RsfS is a ribosomal silencing factor, a bacterial protein that keeps the two ribosomal subunits apart. The target here comes from Bacteroidota, and the sequence may represent a single domain.

Target sequence: MQEQSLLEAVIKGLQDKKASHINQLDLRELEHRIADYFIIAEAESKIQVRAIAQGVEDFALRMSKEKPYRTEGFENAEWIIVDFINIVVHIFQREARMHYQLEQLWGDAISTPIPD

The starting binder is a helical miniprotein of 93 residues: MSEEDREFEELLREAGRESLREVLERVVSSGNVTEDAVFGLATIIGYPILASRYAAMAEEGVSYEEFMEWYRENREEYVELFERYLRRLLAEQ

In silico complex, binder last:
């Protein structure tokens, strides 16, 4: 059985847990990066946000044998960061994503919407 | 402006991301930043600065494993620095 890449595993975890508006930001051409990708997604409720974060971690472990170096924001779940270093996953409650619009921060990255 | 603030401003400038400054100015001027968002913003701001630090360390021959050890030991300290800076910026509005 061929292992899947971490990127594939993260995206499948988001899709399995029904994350909405999944957007991939490709950072590889930016100078002085640590991460290769930011993946940004949302859900309507804190319960859904937590479930999505758990799903990302589960799929990464099962499919690519990767564990996050750090997960932040899980308790409050307005904005959870699942940090694999080379890929950083941002899972927002919808209202928080709309309020901060932090994708503008990475306007020079290549943005690719991923099907739900 | 404190010496800590000047250090942070220089690190931010060295990260070289104009869009980062524009987003920070917009968010701070909105006045509508939740407590949870301060942690998220501190993390996001710190990322390009820490990436610049890795690039400099790698030029001096620091391996990925050595950088990861440094990162784990220093990441929280930098996030706290960025958090204090953000709180001061928010208070000035």
């Amino acid at each position: 059985m061929q292992e899947q890449s971490l990127l594939e595993a993260v995206i499948k975890g988001l899709q399995d847990k029904k994350a909405s508006h999944i957007n991939q930001l490709d950072l590889r051409e930016l100078e002085h990066r640590i991460a290769d990708y930011f993946i940004i997604a949302e859900a309507e409720s804190k319960i859904q946000v937590r479930a999505i974060a758990q799903g990302v971690e589960d799929f990464a472990l099962r499919m690519s044998k990767e564990k996050p170096y750090r997960t932040e924001g899980f308790e409050n779940a307005e904005w959870i960061i699942v940090d694999f270093i080379n890929i950083v996953v941002h899972i927002f409650q919808r209202e928080a994503r709309m309020h901060y619009q932090l994708e503008q921060l990475w306007g020079d990255a290549i943005s690719t919407p991923i099907p739900d | 402006m404190s010496e800590e603030d000047r250090e942070f401003e220089e690190l931010l400038r060295e990260a070289g991301r104009e869009s980062l400054r524009e987003v920070l100015e917009r968010v701070v001027s909105s006045g509508n930043v939740t407590e949870d968002a301060v942690f998220g913003l501190a993390t996001i701001i710190g990322y390009p600065i820490l990436a610049s630090r890795y690039a400099a360390m790698a030029e001096e021959g620091v391996s990925y494993e050595e950088f990861m050890e440094w990162y784990r030991e220093n990441r929280e300290e930098y996030v706290e620095l960025f958090e204090r800076y953000l709180r001061r910026l928010l208070a000035e509005q």

The target site spans a loop bearing H32, R33 and I34, strands bearing R70, E72, W79, I81 and D83, and a stretch from H99 to W106. The binder meets it with its second, third and fourth helices and nearby loops. All structures and binding outcomes here are computed, with no experimental affinity measurements behind them. Each design is made from, and compared with, the parent sequence, meaning the best one so far.

The first design carries the replacements A51R and Y64P and is predicted to bind more weakly than the parent sequence. Binder A51 originally rests against target H32, while binder Y64 has no steady partner. Arginine may crowd the target loop and proline may disturb the fourth helix, but no reliable complex emerges to distinguish these possibilities.

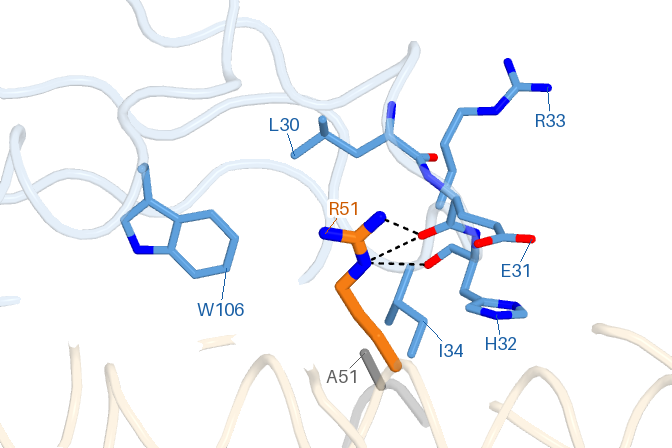
A51R beside target H32, R33 and I34, with the old side chain gray, the new one orange and target residues blue. Here and below, any dashes link polar atoms that lie close in one sampled model; the text follows the consensus of the predictions, so the two can differ.

With R17I, T34Y, G40Y and R72F, predicted binding trails that of the parent sequence, and the binder's position becomes uncertain. Binder R17 can no longer form its salt bridge to target D108. Tyrosines replace binder T34, which makes a backbone hydrogen bond with target Y100, and binder G40, which grazes target W79. Either ring could be too bulky.

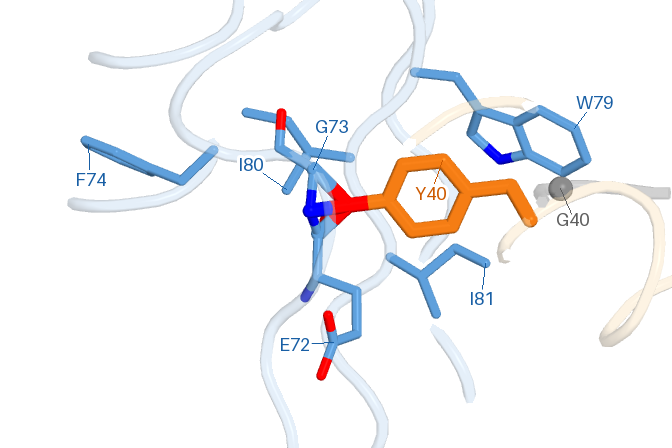
G40Y among target E72, W79 and I81.

For T34D with A51I, modelled binding deteriorates. The replacements put a charge at the binder's link to target Y100 and a branched side chain next to target H32. Both positions may prefer small, uncharged residues, although the modelled arrangement is too doubtful to show it.

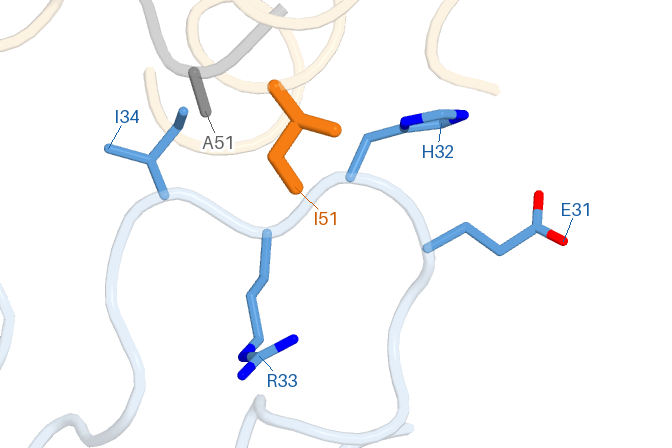
A51I next to target H32 and I34.

R26K with R75L leaves the expected affinity about unaltered. Binder K26 loses the hydrogen bond arginine made to target Q104. Binder L75 gives up a salt bridge to target D83, but escapes the like charge of target R70 and lies against target Y69 and R70. Binder T43 and Y47 gain hydrogen bonds to target R70 and D83, respectively. Gains and losses plausibly cancel, and the parent sequence is retained.

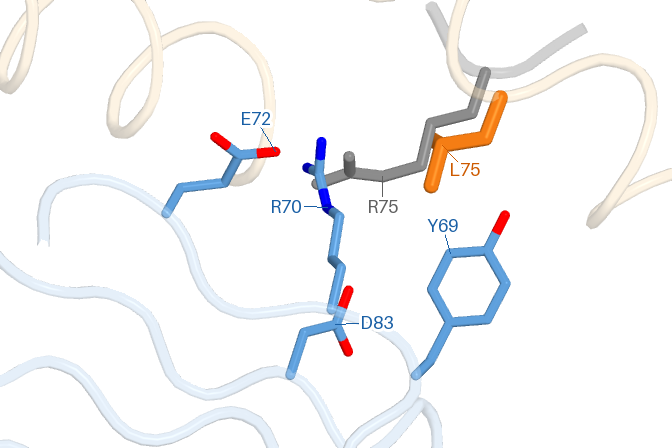
R75L with target Y69, R70 and D83.

The combination R17M, L20F, V33F and R75K is a predicted loss. Methionine cannot keep the salt bridge to target D108, and the phenylalanines enlarge binder residues that only brush target L105 and Y100. Lysine preserves the charge near target D83. With no dependable model of the complex, the cause remains open.

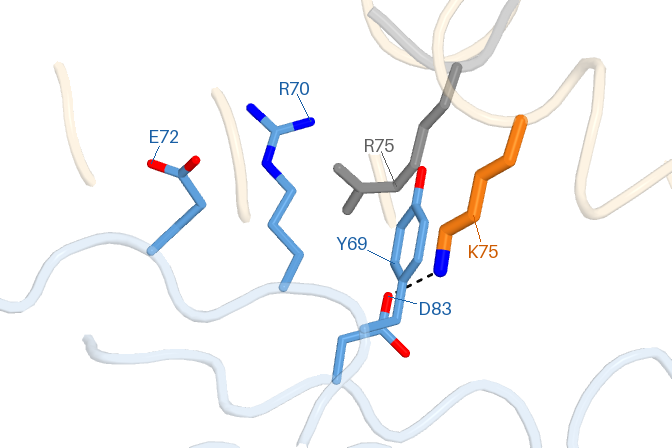
R75K near target R70 and D83.

The design with R17Y and Y47E is predicted to bind less tightly than the parent sequence, and it finds no convincing placement. Besides losing the charge that pairs with target D108, it loses the binder ring that covers target I34 and A35. Glutamate is probably a poor substitute on this nonpolar patch, where burying a charge is costly.

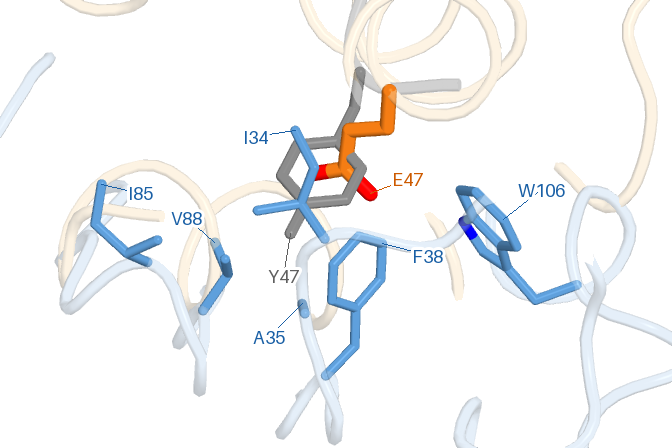
Y47E laid onto the parent's pose, near target I34, A35, F38 and W106.

Computed binding with A37M and A51Y falls short of the parent sequence. The two binder alanines sit against target Y100 and H32, respectively. A methyl group lets a helix approach a ring closely, so larger side chains may hold the proteins apart, though no trustworthy geometry confirms this.

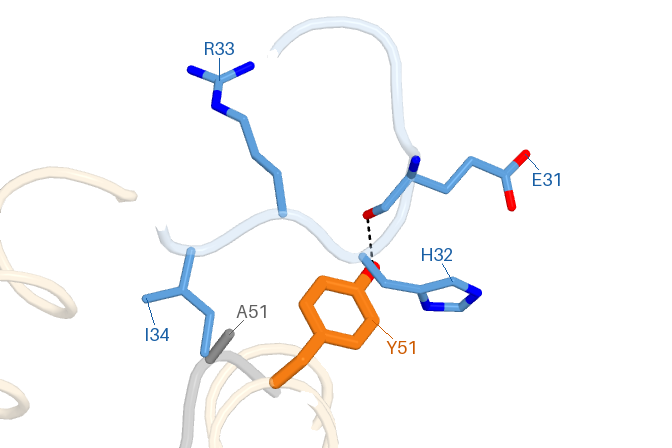
A51Y beside target H32 and R33.

With L41W, Y47W, Y64K and F67I, predicted binding worsens and the complex is poorly defined. In the parent sequence, binder L41 contacts target L102, and binder Y47 and F67 share target I34. Their replacements remain hydrophobic but differ in shape, which suggests that hydrophobicity alone is insufficient. The lysine's contribution cannot be separated.

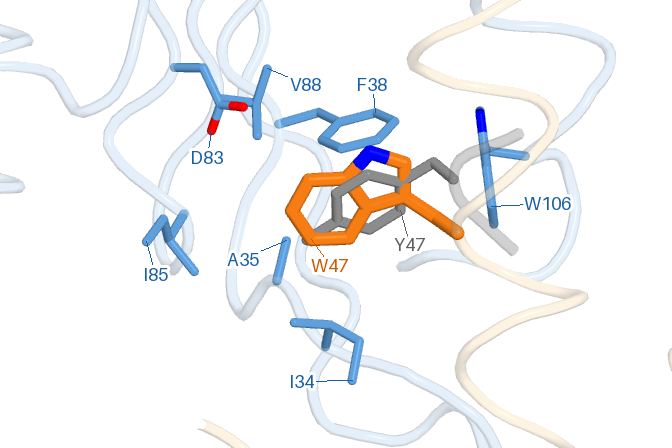
Y47W among target I34, F38 and W106.

V33I with R75V leaves predicted affinity essentially unchanged. Binder I33 skims target Y100, as valine did. Binder V75 exchanges the salt bridge to target D83, and the repulsion from target R70, for contact with target Y69. As with leucine, the salt bridge appears dispensable in this background. Neither replacement is kept.

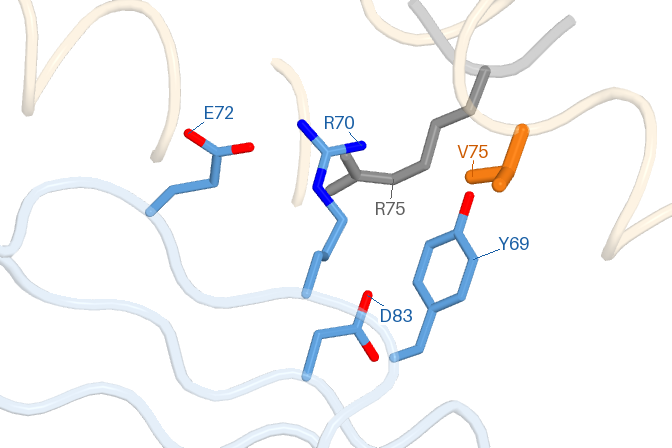
R75V facing target Y69, R70 and D83.

R26E with A37L is computed as a loss, with no well-defined complex. Glutamate reverses the charge of the binder residue that bonds to target Q104, and leucine adds bulk against target Y100. Since the R26K design lost that bond without a net penalty, crowding at binder position 37 is a reasonable suspect, though the charge could also matter.

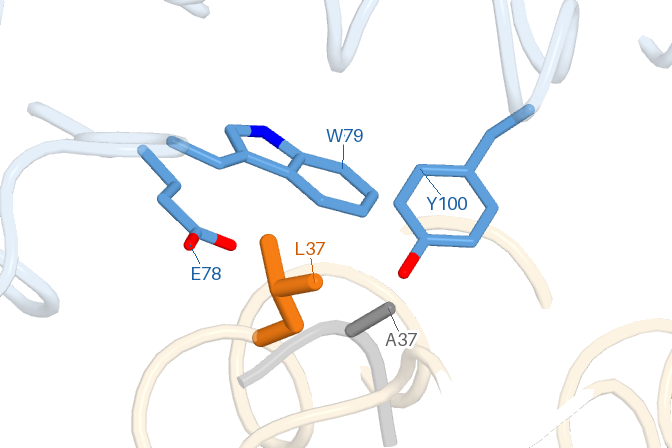
A37L near target W79 and Y100.

The design bearing R26Q, L41Y, Y47S and P48K is expected to bind more weakly. It alters binder contacts with target Q104 and L102, removes the ring from target I34, and puts a charge where proline met target W106. Disrupted nonpolar packing is a likely explanation, but the binder cannot be placed well enough to tell.

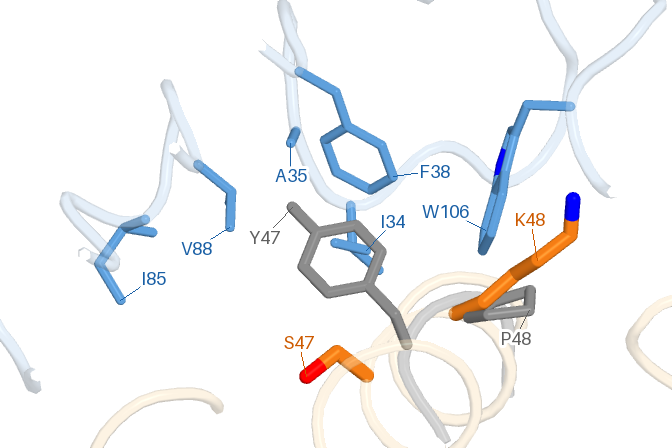
Y47S and P48K with target I34, F38 and W106.

With R17F and Y64R, predicted binding surpasses that of the parent sequence. Binder R64 reaches a loop that tyrosine did not steadily touch, forming hydrogen bonds to the backbone of target R33 and I34 and a salt bridge to target D36. These plausibly outweigh the nearby positive charge of target R33. The earlier design containing Y64K fared worse, but it also changed several packing residues.

Binder F17 has no steady partner, so the design gains despite losing the salt bridge to target D108. Elsewhere, binder V27 forms a backbone hydrogen bond with target Q101 and binder V28 settles against target H99 and Y100, while binder I44 leaves target H90. Neither replacement is tested alone, and both pass into the new parent sequence.

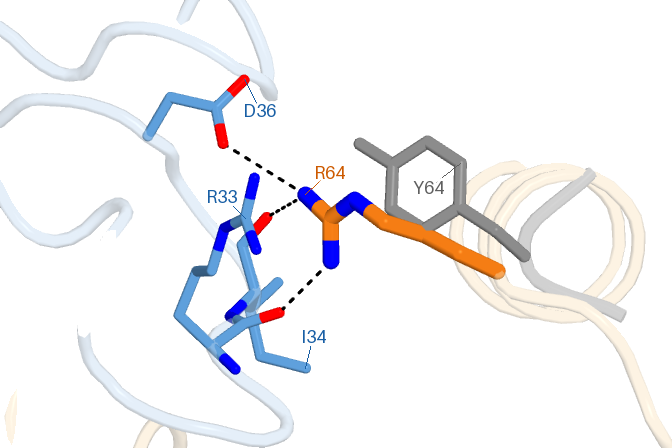
Y64R with target R33, I34 and D36, the old binder laid onto the new pose.

For V33I, L41P, Y54V and F67L, modelled binding deteriorates sharply and no stable placement is found. Binder L41 now packs against target W79 and Y100, and proline both shortens this side chain and risks kinking the third helix. The binder also loses aromatic rings at target H32 and I34. V33I, tolerated earlier, seems the least likely cause.

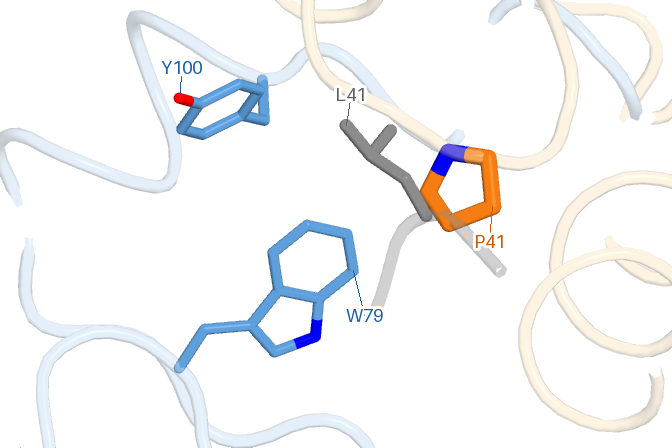
L41P laid onto the parent's pose, beside target W79 and Y100.

Y47E, A51K, F67D and Y71F together severely compromise predicted affinity. Binder Y47, F67 and Y71 all contact target I34, and Y47 also reaches target A35, F38 and W106. Two of these rings become carboxylates, with a lysine added nearby. The complex is unresolved, but so much charge would be expected to spoil a hydrophobic cluster.

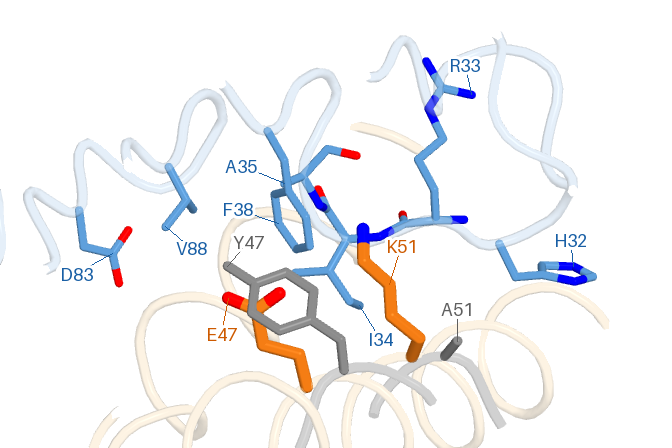
Y47E and A51K laid onto the parent's pose, near target H32, I34 and F38.

Y47W with R72M is a large predicted loss, again without a credible complex. Tryptophan may be too broad for the space binder Y47 fills among target I34, F38 and W106. However, binder R72 lies against target I85, so its replacement could also contribute.

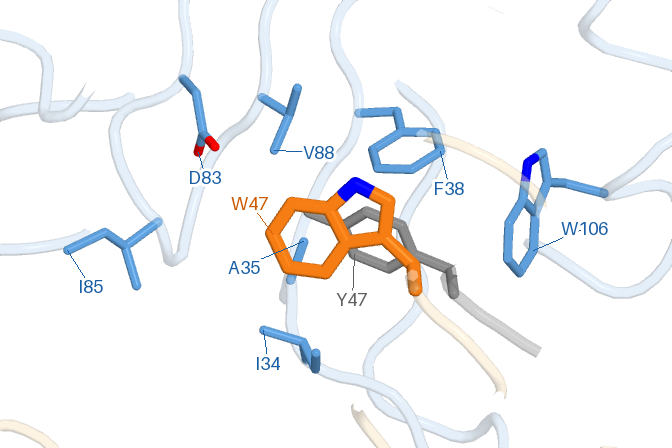
Y47W amid target I34, F38, I85 and W106.

The design with S29E, S30A, F39E and R75I is predicted to bind far more weakly. Both binder serines hydrogen-bond with target H99 through backbone groups, which depend on loop shape. Binder F39 lies on target E72, so glutamate there would bring like charges together, and isoleucine removes the salt bridge to target D83. The modelled position is too uncertain to apportion the loss.

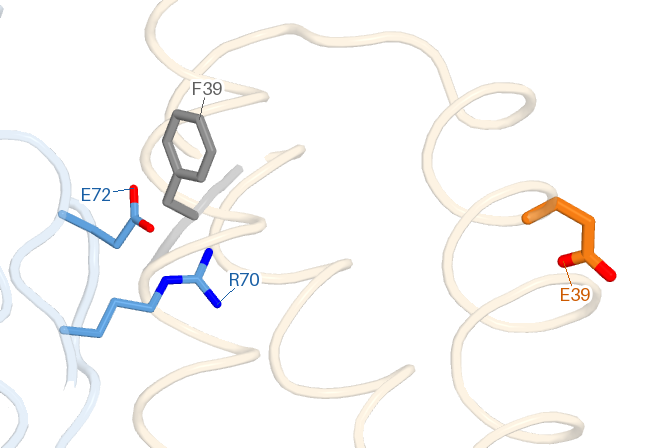
F39E laid onto the parent's pose, with target R70 and E72.

With A55S and Y71S, computed binding lags far behind the parent sequence. Binder A55 touches target H32, and binder Y71 spans target I34 and I85. Serine is too short to cover these isoleucines, making Y71S the more obvious suspect, though no reliable structure supports the inference.

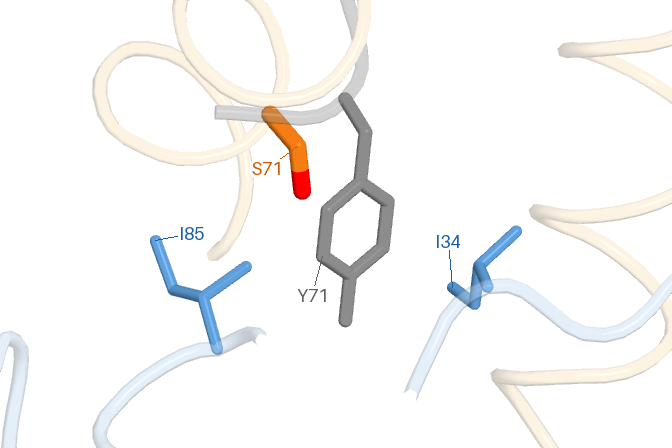
Y71S near target I34 and I85.

For T34S, T43R, A51S and A58S, predicted binding improves greatly. Binder R43 keeps threonine's contact with target I81 and adds a salt bridge to target E72, despite the positive target R70 nearby. Binder S51 hydrogen-bonds to the backbone of target H32, which alanine only grazed. Serine can apparently supply a polar group here without the bulk of the earlier replacements.

Binder S34 preserves the backbone hydrogen bond with target Y100, and binder S58 remains marginal to target H32. The new polar bonds seem to outweigh the loss of binder D36's hydrogen bond to target N76 and some packing on target I34 and A35. Credit belongs to the set, and all four replacements enter the parent sequence.

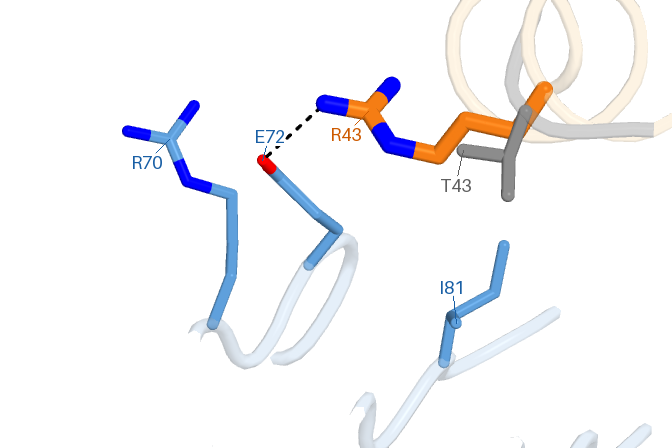
T43R with target R70, E72 and I81.

D36G, S51D, R75Y and E76M together reduce predicted affinity. Binder D51 trades the bond to target H32 for a salt bridge to target R33 and a hydrogen bond to the backbone of target I34, and binder S34 gains a bond to target E78. However, binder Y75 and M76 forfeit salt bridges to target D83 and R70, and binder G36 has little contact with target N76. Binder F39 also leaves target W79, and binder Y47 leaves target I34 and W106. The new bonds apparently cannot repay these losses.

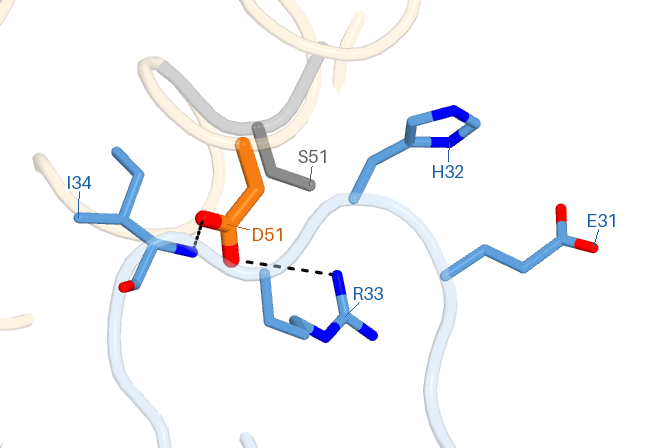
S51D beside target H32, R33 and I34.

The best design overall therefore carries R17F, T34S, T43R, A51S, A58S and Y64R. It is predicted to bind far better than the starting binder, with a confidently modelled interface.

Final sequence: MSEEDREFEELLREAGFESLREVLERVVSSGNVSEDAVFGLARIIGYPILSSRYAAMSEEGVSREEFMEWYRENREEYVELFERYLRRLLAEQ

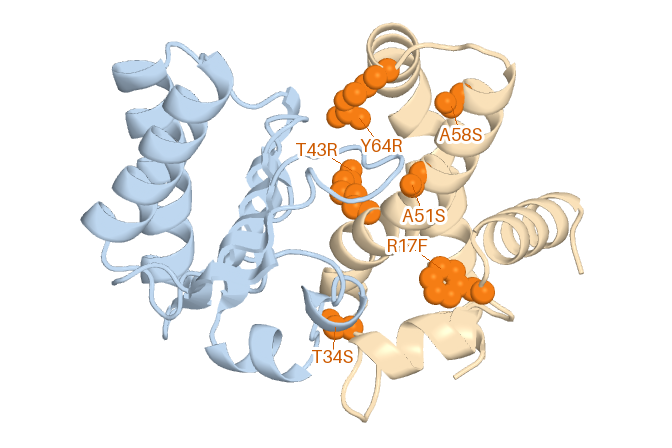
The final complex, with the target pale blue, the binder pale orange and the side chains that differ from the start shown as orange spheres.

The predictions favor a binder that preserves a closely fitted nonpolar core. Aromatic residues at binder positions 47, 67 and 71 surround target I34, with Y47 extending to target F38 and W106. Binder A37, F39, L41 and I44 cover the surface formed by target W79, I81, Y100 and L102, while binder V23 and V27 meet target L105. The adjoining binder loop holds target H99 and Y100, largely through backbone hydrogen bonds.

Around this core, the models favor arginine at binder position 64 for target D36 and the neighboring backbone, arginine at 43 for target E72, and serine at 51 for the backbone of target H32. Binder E76 pairs with target R70, whereas position 75 appears more negotiable. The changes to avoid are added bulk at binder positions 34, 37 and 51, new prolines within helices, and charged or reshaped side chains in the core, especially at Y47. Because every design changes several residues at once, these preferences remain inferences from combinations.